# Antibody Fv variants against a Vibrio HPt domain-containing protein

The target was an HPt domain-containing protein from Vibrio.

Target sequence: MINFDVLNTYMDNDVDLIVTVFSTYLEDHTSDIERIDELYASRCWSELYLLAHSLKGILESFGEDTAVIAFQRIEEKTRNDTAPDSSDIAIVTKELAAINQQIFAYLKNMQ

Starting Fv, numbered sequentially along each chain: VH: QVQLVQSGAEVKKPGASVKVSCKASGYTFTKALINWVRQAPGQGLEWMGDIDPKDGTAQYDKKFQGRVTMTRDTSISTAYMELSRLRSDDTAVYYCARSPIFFGVHLPISVWGQGTTVTVSS VL: DIQMTQSPSFLSASVGDRVTITCRASQGRKSGLAWYQQKPEKAPKRLIYAGSVLTSGVPSRFSGSGSGTEFTLTISSLQPEDFATYYCQQGFGYTTTFGQGTKLEIK

Predicted structure:
């Protein structure tokens, strides 16, 4: 879940900036859930590592702390060429869906 | 309220340099880019470059590479654009403008300064 | 380098008309696309950002649409204060480019 207190502090309470960042996130990352599932199913650990690392960084800036912790465990496993726990895959895909809904709701409310 | 206030109009001779200032207020100066955009009389908007005030890293459009320098002073929340070896076709209004930073994506300008008229004549 | 084409360069229209201005970019992103209105001797004013989001205080007769490399600004019912020059801006990666402008005049 996005932490709006952390996000607002990071972005100086600048609503136009938040709208632009969220629009960019949806343009670039809406399909990441499917890509995580594909990479996990095909055992593409090096690519899954890079995706997990990128999303962890972005979600940290949103003050998110549930998927960030699960991505950190995914990074550790995939860095060592090891399959991540399926429970961590379930956590990140569930949280990414919730984060997408938070962003959609935020952007819809700005119209 | 986010505001960009620029230095006053300048008249210069060919071969001289000009330095335009842009003072920012109403936001954390180091959290957004400052762009410089010019507009010659009767012409369109021309992006010159930007600076990240956090570390002072600047990038320039290739048309201006070698003649433009963009700097900032974070202690007074002020950005500067200096254009050297001025020519008559550098006569224009020069704008500073703020844009957001997000993960390597150049995002649209959100706030414009009032503009600074620079006239280059012999 | 982003190559931008804005069309038309010049548009003559009457109050009440619906007008459409198009911007095409060689590389584009909706999130990096904005529309500006500029009146003589004034700084540009942002109308739309992120391709379709209306800036606060801009009348609802203005709208933006499009994706990928083609974007459109529409004024649904032209008002006297809308006669101005309009610019699009596309940011992509670390670079940004303005369209050449569209001068909208009263018929």
């Amino acid at each position: 879940m996005i932490n709006f207190d952390v996000l607002n502090t990071y972005m100086d309470n600048d609503v136009d900036l938040i709208v632009t960042v969220f629009s960019t996130y949806l343009e670039d990352h809406t399909s990441d859930i499917e890509r995580i599932d594909e990479l996990y199913a095909s055992r593409c650990w090096s690519e899954l590592y890079l995706l997990a690392h990128s999303l962890k960084g972005i979600l940290e800036s949103f003050g998110e702390d549930t998927a960030v912790i699960a991505f950190q465990r995914i990074e550790e496993k995939t860095r060592n060429d090891t399959a991540p726990d399926s429970s961590d895959i379930a956590i990140v895909t569930k949280e990414l869906a919730a984060i997408n809904q938070q962003i959609f709701a935020y952007l819809k409310n700005m119209q | 309220q986010v505001q960009l206030v620029q230095s006053g109009a300048e008249v210069k001779k060919p071969g001289a340099s000009v330095k335009v200032s842009c003072k920012a207020s109403g936001y954390t100066f180091t959290k957004a880019l400052i762009n410089w955009v010019r507009q010659a009389p009767g012409q369109g908007l021309e992006w010159m470059g930007d600076i990240d005030p956090k570390d002072g890293t600047a990038q320039y459009d290739k048309k201006f590479q070698g003649r433009v320098t963009m700097t900032r002073d974070t202690s007074i929340s002020t950005a500067y654009m200096e254009l050297s070896r001025l020519r008559s076709d550098d006569t224009a209004v020069y704008y500073c403008a703020r844009s957001p930073i997000f993960f390597g994506v150049h995002l649209p300008i959100s706030v414009w300064g009032q503009g600074t008229t620079v006239t280059v004549s012999s | 380098d982003i190559q931008m084409t804005q069309s038309p360069s010049f548009l003559s229209a009457s109050v009440g008309d619906r007008v459409t201005i198009t911007c095409r970019a060689s590389q584009g992103r909706k999130s990096g696309l904005a529309w500006y209105q500029q009146k003589p001797e004034k700084a540009p004013k942002r109308l739309i950002y992120a391709g379709s989001v209306l800036t606060s205080g801009v009348p609802s007769r203005f709208s933006g649409s499009g994706s990928g490399t083609e974007f459109t600004l529409t004024i649904s019912s032209l008002q006297p204060e809308d006669f101005a020059t309009y610019y699009c801006q596309q940011g992509f990666g670390y670079t940004t480019t303005f369209g050449q402008g569209t001068k909208l005049e009263i018929k």

All structures and outcomes described here were predicted by a model, and none was measured experimentally.

## Light-chain V53F

The first candidate put phenylalanine in place of light-chain Val53, a CDR-L2 residue that rested against target Val19. Predicted binding was much stronger, and this became the parent sequence. The ring kept Val19 and reached target Leu107, Met110 and Gln111, while light-chain Ser52 gained a hydrogen bond to Gln111. Phenylalanine probably covered a largely nonpolar patch that valine was too short to span.

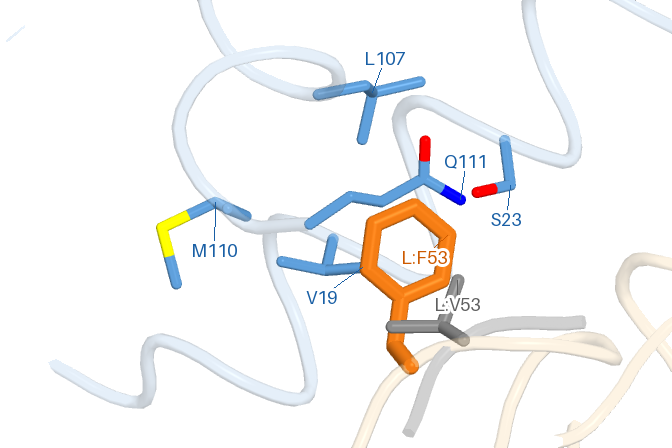
Light-chain V53F, with the old side chain in gray, the new one in orange, and target Val19, Leu107, Met110 and Gln111 in blue. Here and below, any dashes link polar atoms that lie close in one sampled model; only those that persist from model to model count as bonds in the text.

## Heavy-chain P100L/F102L

In CDR-H3, leucines replaced heavy-chain Pro100, which touched target Leu17, and Phe102, which lay among target Met11, Val21, Ile58 and Phe62. The pair was predicted to destabilize the complex and was dropped. Leu100 still met Leu17, but Leu102 retained only Val21, which heavy-chain Phe103 now also touched. Losing the ring's hydrophobic reach was a plausible cause, although neither mutation was tried alone.

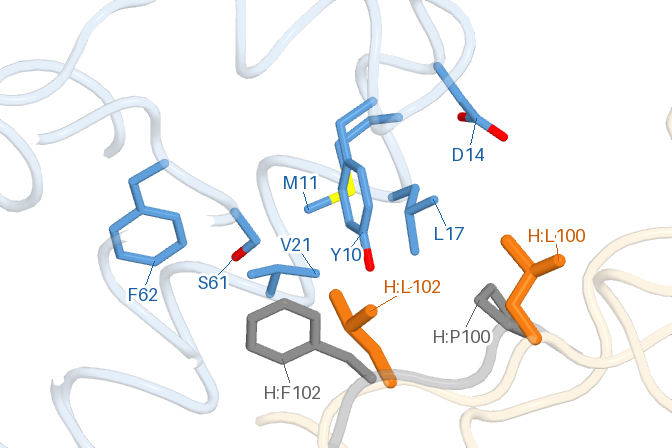
Heavy-chain P100L/F102L with target Met11, Leu17, Val21 and Phe62.

## Heavy-chain K31I/light-chain K30I

Two lysines became isoleucines. Heavy-chain Lys31 in CDR-H1 had formed a salt bridge with target Asp12 and a hydrogen bond to the backbone of target Tyr10; light-chain Lys30 in CDR-L1 had bonded to target Glu27 through its own backbone. By the model, this candidate was far less likely to bind, so the parent sequence stood. It could not be placed reliably on the target. Isoleucine cannot supply the charge that paired with Asp12, which may have mattered, but the two effects could not be separated.

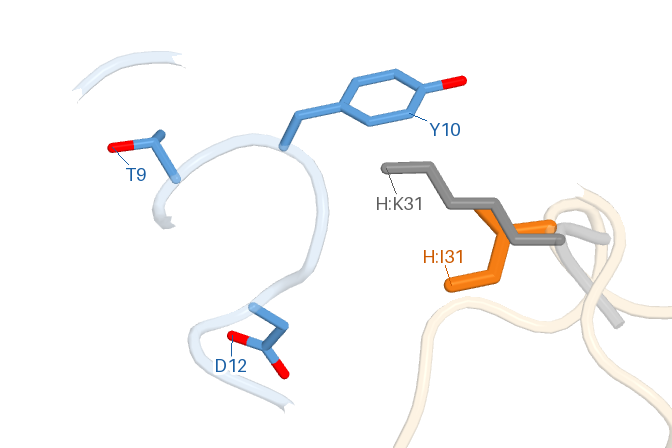
Heavy-chain K31I with target Thr9, Tyr10 and Asp12.

## Light-chain K30R/Y49W

Here light-chain Lys30, with its backbone bond to target Glu27, became arginine, and light-chain Tyr49 became tryptophan. That framework tyrosine had hydrogen-bonded to target Asp16 and lain against both Asp16 and Val19. The result was a large predicted loss, and neither mutation was kept. The model gave no dependable binding geometry. Tryptophan's extra bulk and missing hydroxyl were reasonable suspects, though the arginine could not be excluded.

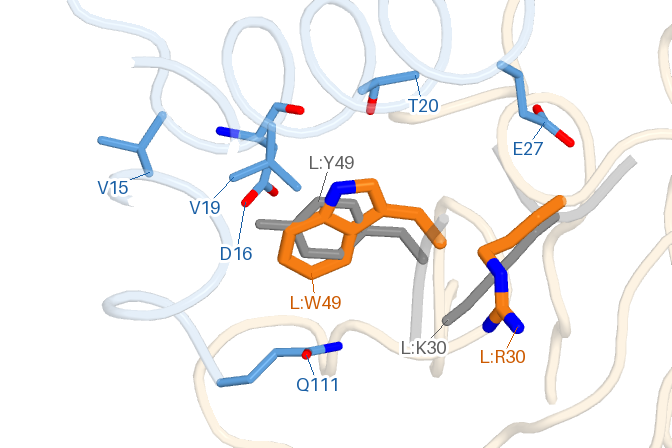
Light-chain K30R/Y49W with target Asp16, Val19 and Glu27.

## Heavy-chain K31R

Arginine next replaced heavy-chain Lys31, the partner of target Asp12 and the Tyr10 backbone. Predicted binding was essentially unchanged, and the parent sequence kept lysine. Arginine reproduced both interactions, suggesting that either long, positively charged side chain could serve this acidic spot.

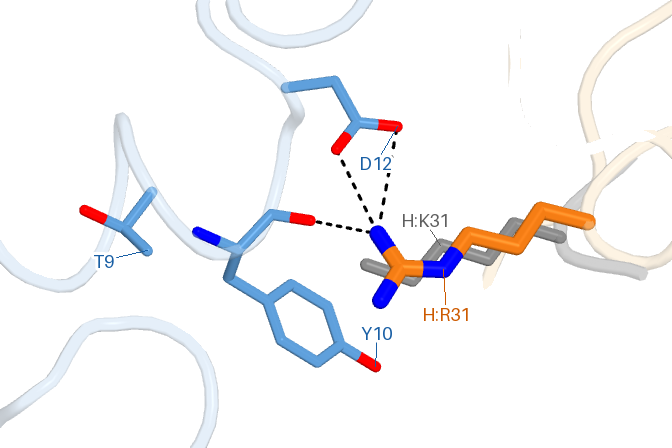
Heavy-chain K31R beside target Tyr10 and Asp12.

## Light-chain F53S

Light-chain Phe53, spread across target Val19, Leu107, Met110 and Gln111, was changed to serine. Predicted binding was much weaker, and phenylalanine stayed. Serine only grazed Val19, and the hydrogen bond from light-chain Ser52 to Gln111 disappeared. A small polar side chain presumably left the hydrophobic patch uncovered.

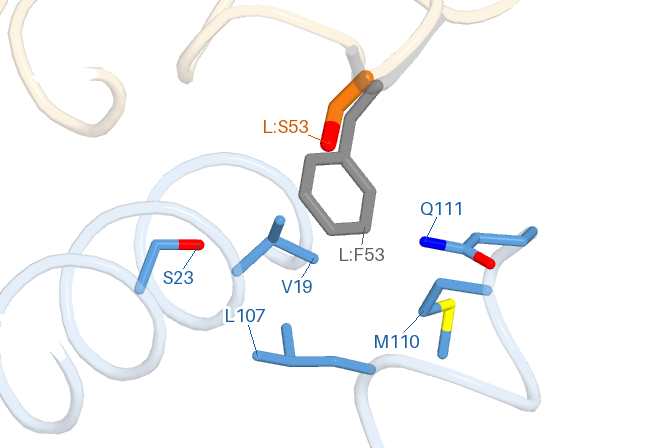
Light-chain F53S with target Val19, Leu107, Met110 and Gln111.

## Light-chain S31Y

This candidate substituted tyrosine for light-chain Ser31 in CDR-L1, which sat against target Ser23 and Thr24 and hydrogen-bonded to Thr24 and Glu27. The mutation was expected to hurt and was set aside. Tyrosine kept a backbone bond to Glu27, touched more of the helix and bonded to target Asp28. However, serine's side-chain hydrogen bonds were lost, as was a salt bridge between light-chain Arg29 and Glu27. The ring may have disturbed the neighboring polar interactions more than its added contact could repay.

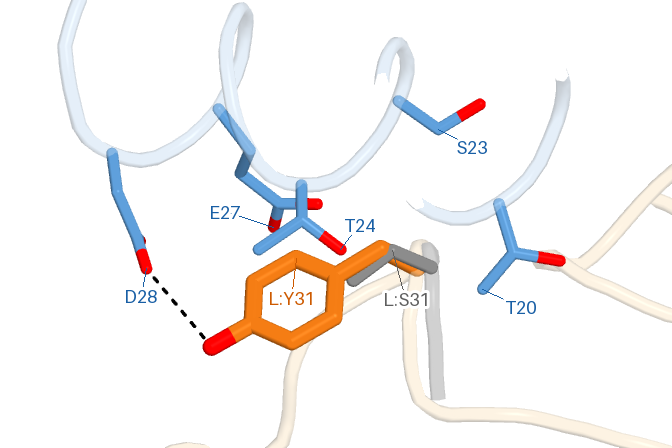
Light-chain S31Y with target Ser23, Thr24, Glu27 and Asp28.

## Heavy-chain P100H

Heavy-chain Pro100, in contact with target Leu17, was mutated to histidine. This was predicted to stabilize the complex, and the candidate became the parent sequence. Histidine leaned on the same leucine and found no new partner, so the contacts did not explain the gain. A closer fit or release of proline's backbone constraint was possible.

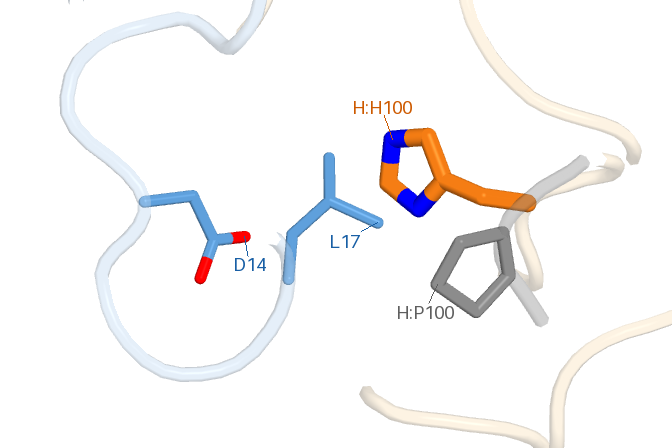
Heavy-chain P100H near target Asp14 and Leu17.

## Heavy-chain V105S

Farther along CDR-H3, serine replaced heavy-chain Val105, which touched target Thr24. The model found the candidate about as likely to bind, and it was not adopted. Serine only brushed target Thr24 and Asp28, while heavy-chain Phe102 picked up contact with Thr24. Valine's contribution appeared small or easily replaced.

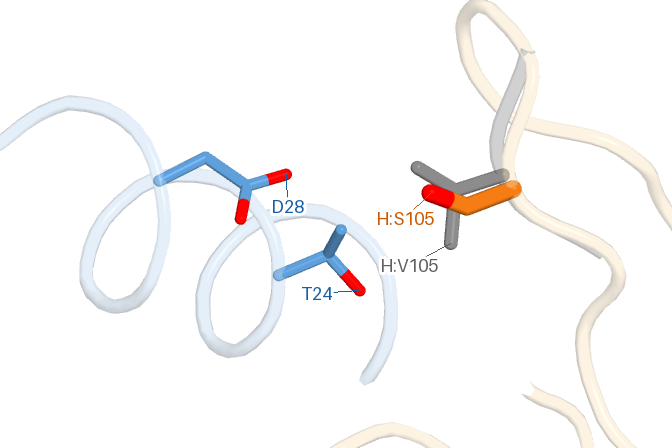
Heavy-chain V105S with target Thr24 and Asp28.

## Light-chain A50P

Light-chain Ala50 in CDR-L2, which made only glancing contact with target Thr20 and Ser23, became proline. Predicted binding was weaker, so alanine remained. Proline pressed against target Ser23 and Thr24, and the Fv shifted. Heavy-chain Leu107 gained contact with target Val21 and Thr24, but heavy-chain Lys31 lost its bond to the Tyr10 backbone, heavy-chain Val105 left Thr24, and light-chain Arg29 lost its salt bridge to Glu27. Making room for the rigid ring probably cost more elsewhere than it gained locally.

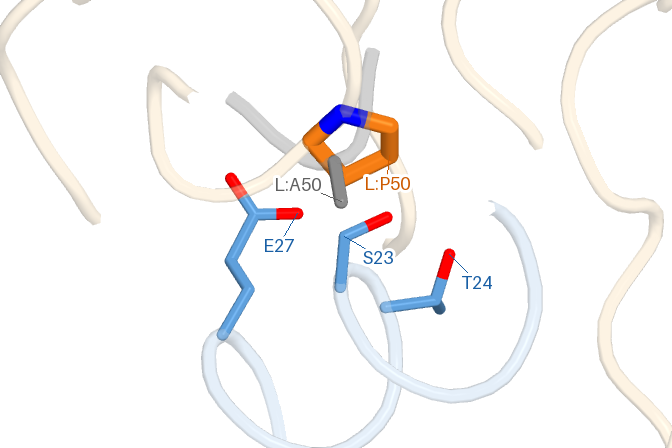
Light-chain A50P with target Ser23, Thr24 and Glu27, the old binder superimposed on the new pose.

## Light-chain K30H

Histidine was tried at light-chain Lys30, whose contact was the backbone hydrogen bond to target Glu27. It was expected neither to help nor to hurt, and lysine was retained. The bond persisted, consistent with an interaction that depended little on the side chain.

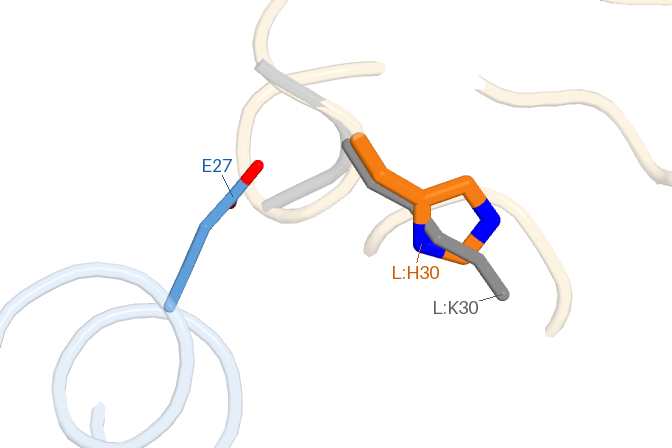
Light-chain K30H beside target Glu27.

## Heavy-chain V105Y

Heavy-chain Val105, resting on target Thr24, was this time enlarged to tyrosine. Predicted binding stayed about level, and the parent sequence was unchanged. Tyrosine contacted Thr24 and target Asp28 and hydrogen-bonded to the latter. With serine, valine and tyrosine faring alike, this position probably contributed little; a new hydrogen bond may merely replace one made with water.

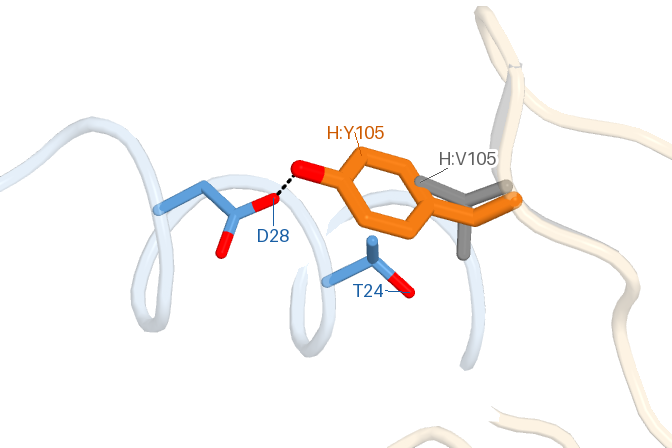
Heavy-chain V105Y with target Thr24 and Asp28.

## Light-chain F53L

Leucine replaced light-chain Phe53, which in this parent sequence touched target Val19, Met110 and Gln111. The model judged the candidate less likely to bind, and it was discarded. Leucine reached only Val19, as valine had. Hydrophobicity alone seemed insufficient without the length and broad face of the ring.

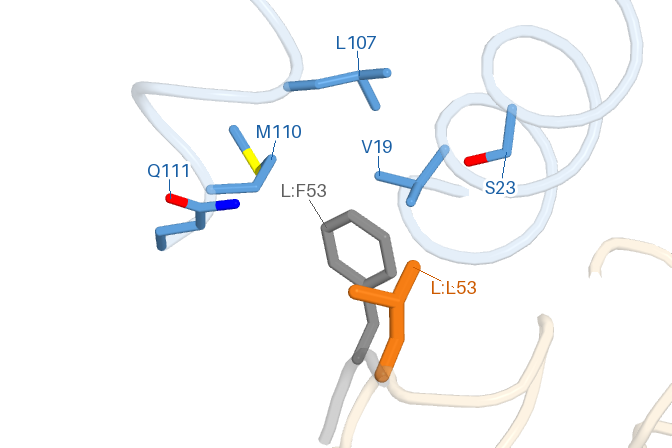
Light-chain F53L with target Val19, Met110 and Gln111.

## Heavy-chain F103D/V105S

Aspartate replaced heavy-chain Phe103, which lay against target Gly57, Ile58 and Ser61, and serine replaced heavy-chain Val105 beside target Thr24. Together they gave a predicted gain and were carried into the parent sequence. Asp103 kept contact with Ile58 and hydrogen-bonded to target His29, despite sitting near the like charge of target Asp28. Ser105 had no consistent partner, while heavy-chain Phe102 added target Thr24 and Tyr25. Light-chain Arg29 lay against Glu27 but lost that salt bridge.

Because V105S alone had been neutral, F103D was the likelier source of the gain, though it may have depended on the serine. The histidine bond and the wider reach of Phe102 plausibly outweighed the repulsion.

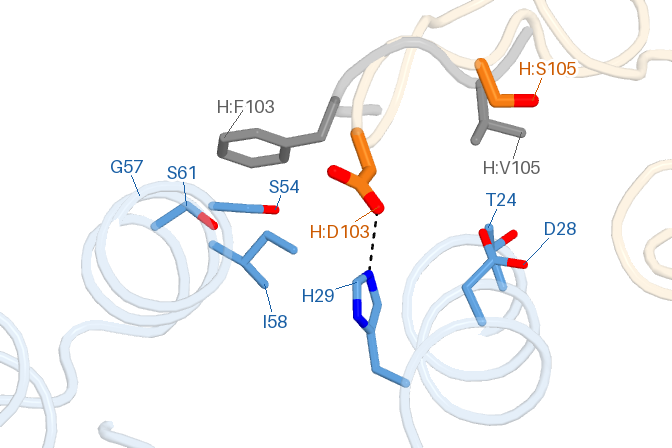
Heavy-chain F103D/V105S with target Thr24, Asp28, His29 and Ile58.

## Light-chain F53S with the altered CDR-H3

Serine was again substituted for light-chain Phe53, still in contact with target Val19, Met110 and Gln111. The mutation was predicted to destabilize the complex and was not kept. Serine scarcely reached Val19, suggesting that the ring still mattered after the heavy-chain changes.

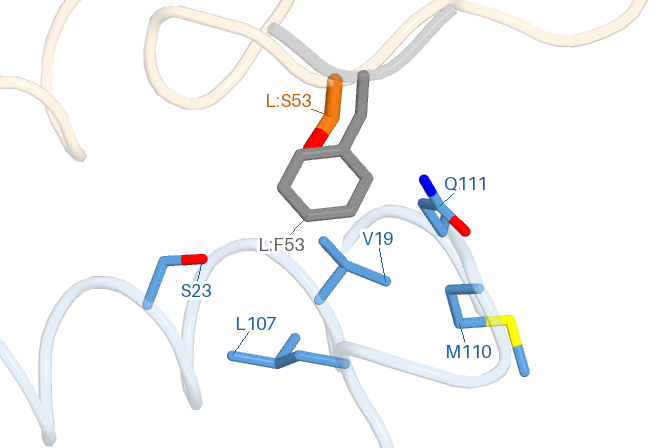
Light-chain F53S beside target Val19, Met110 and Gln111.

## Light-chain S31G

Glycine removed the side chain of light-chain Ser31, which touched target Ser23 and Thr24 and bonded to Thr24 and Glu27. There was no clear predicted gain or loss, and serine stayed. Of that residue's contacts, only the backbone bond to Glu27 survived, while light-chain Arg29 gained contact with Thr24. The hydroxyl thus seemed dispensable, pointing to bulk as the likelier problem with tyrosine.

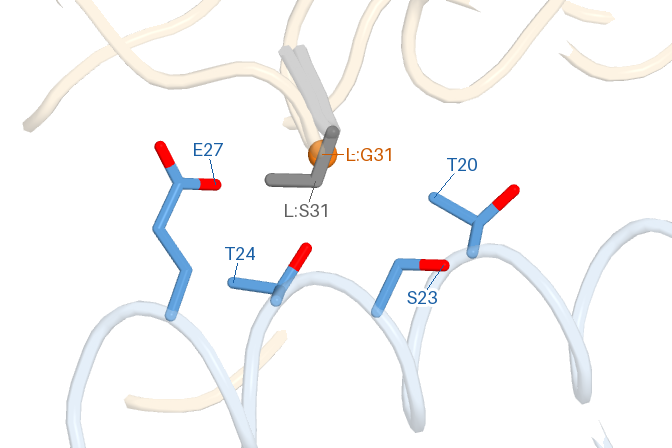
Light-chain S31G with target Ser23, Thr24 and Glu27.

## The resulting Fv and what the target favored

The best candidate carried light-chain V53F and heavy-chain P100H/F103D/V105S. Its predicted binding was much stronger than that of the starting Fv, and its interface was modelled with confidence.

Final sequence: VH: QVQLVQSGAEVKKPGASVKVSCKASGYTFTKALINWVRQAPGQGLEWMGDIDPKDGTAQYDKKFQGRVTMTRDTSISTAYMELSRLRSDDTAVYYCARSHIFDGSHLPISVWGQGTTVTVSS VL: DIQMTQSPSFLSASVGDRVTITCRASQGRKSGLAWYQQKPEKAPKRLIYAGSFLTSGVPSRFSGSGSGTEFTLTISSLQPEDFATYYCQQGFGYTTTFGQGTKLEIK

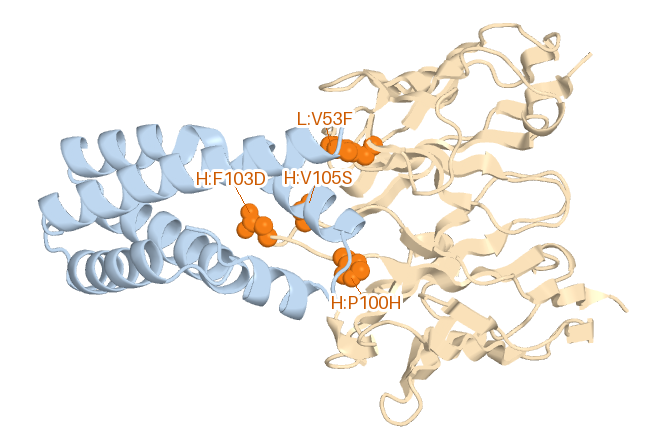
The whole final complex, with the target in pale blue, the binder in pale orange and side chains that differ from the start as orange spheres.

The predictions most clearly favored an aromatic ring at light-chain position 53, spanning target Val19, Met110 and Gln111. In the heavy chain, they favored histidine at 100 against target Leu17 and, alongside Ser105, aspartate at 103 near target His29. Heavy-chain Phe102 covered the hydrophobic surface around target Val21, Ile58 and Phe62 and appeared worth preserving, though it was never changed alone.

Around these contacts, the favored models met the target's acidic residues with positive charges and hydrogen-bond donors. Heavy-chain lysine or arginine at 31 paired with Asp12, heavy-chain Arg98 with Asp14, light-chain Arg46 and Tyr49 with Asp16, light-chain Arg29 with Asp28, and the CDR-L1 backbone with Glu27. Heavy-chain position 105 tolerated varied side chains, whereas light-chain position 31 did best with a small one.

The predictions argued against smaller side chains at light-chain 53, tyrosine at light-chain 31 and proline at light-chain 50, and against the paired mutations that removed heavy-chain Lys31, heavy-chain Phe102 or light-chain Tyr49.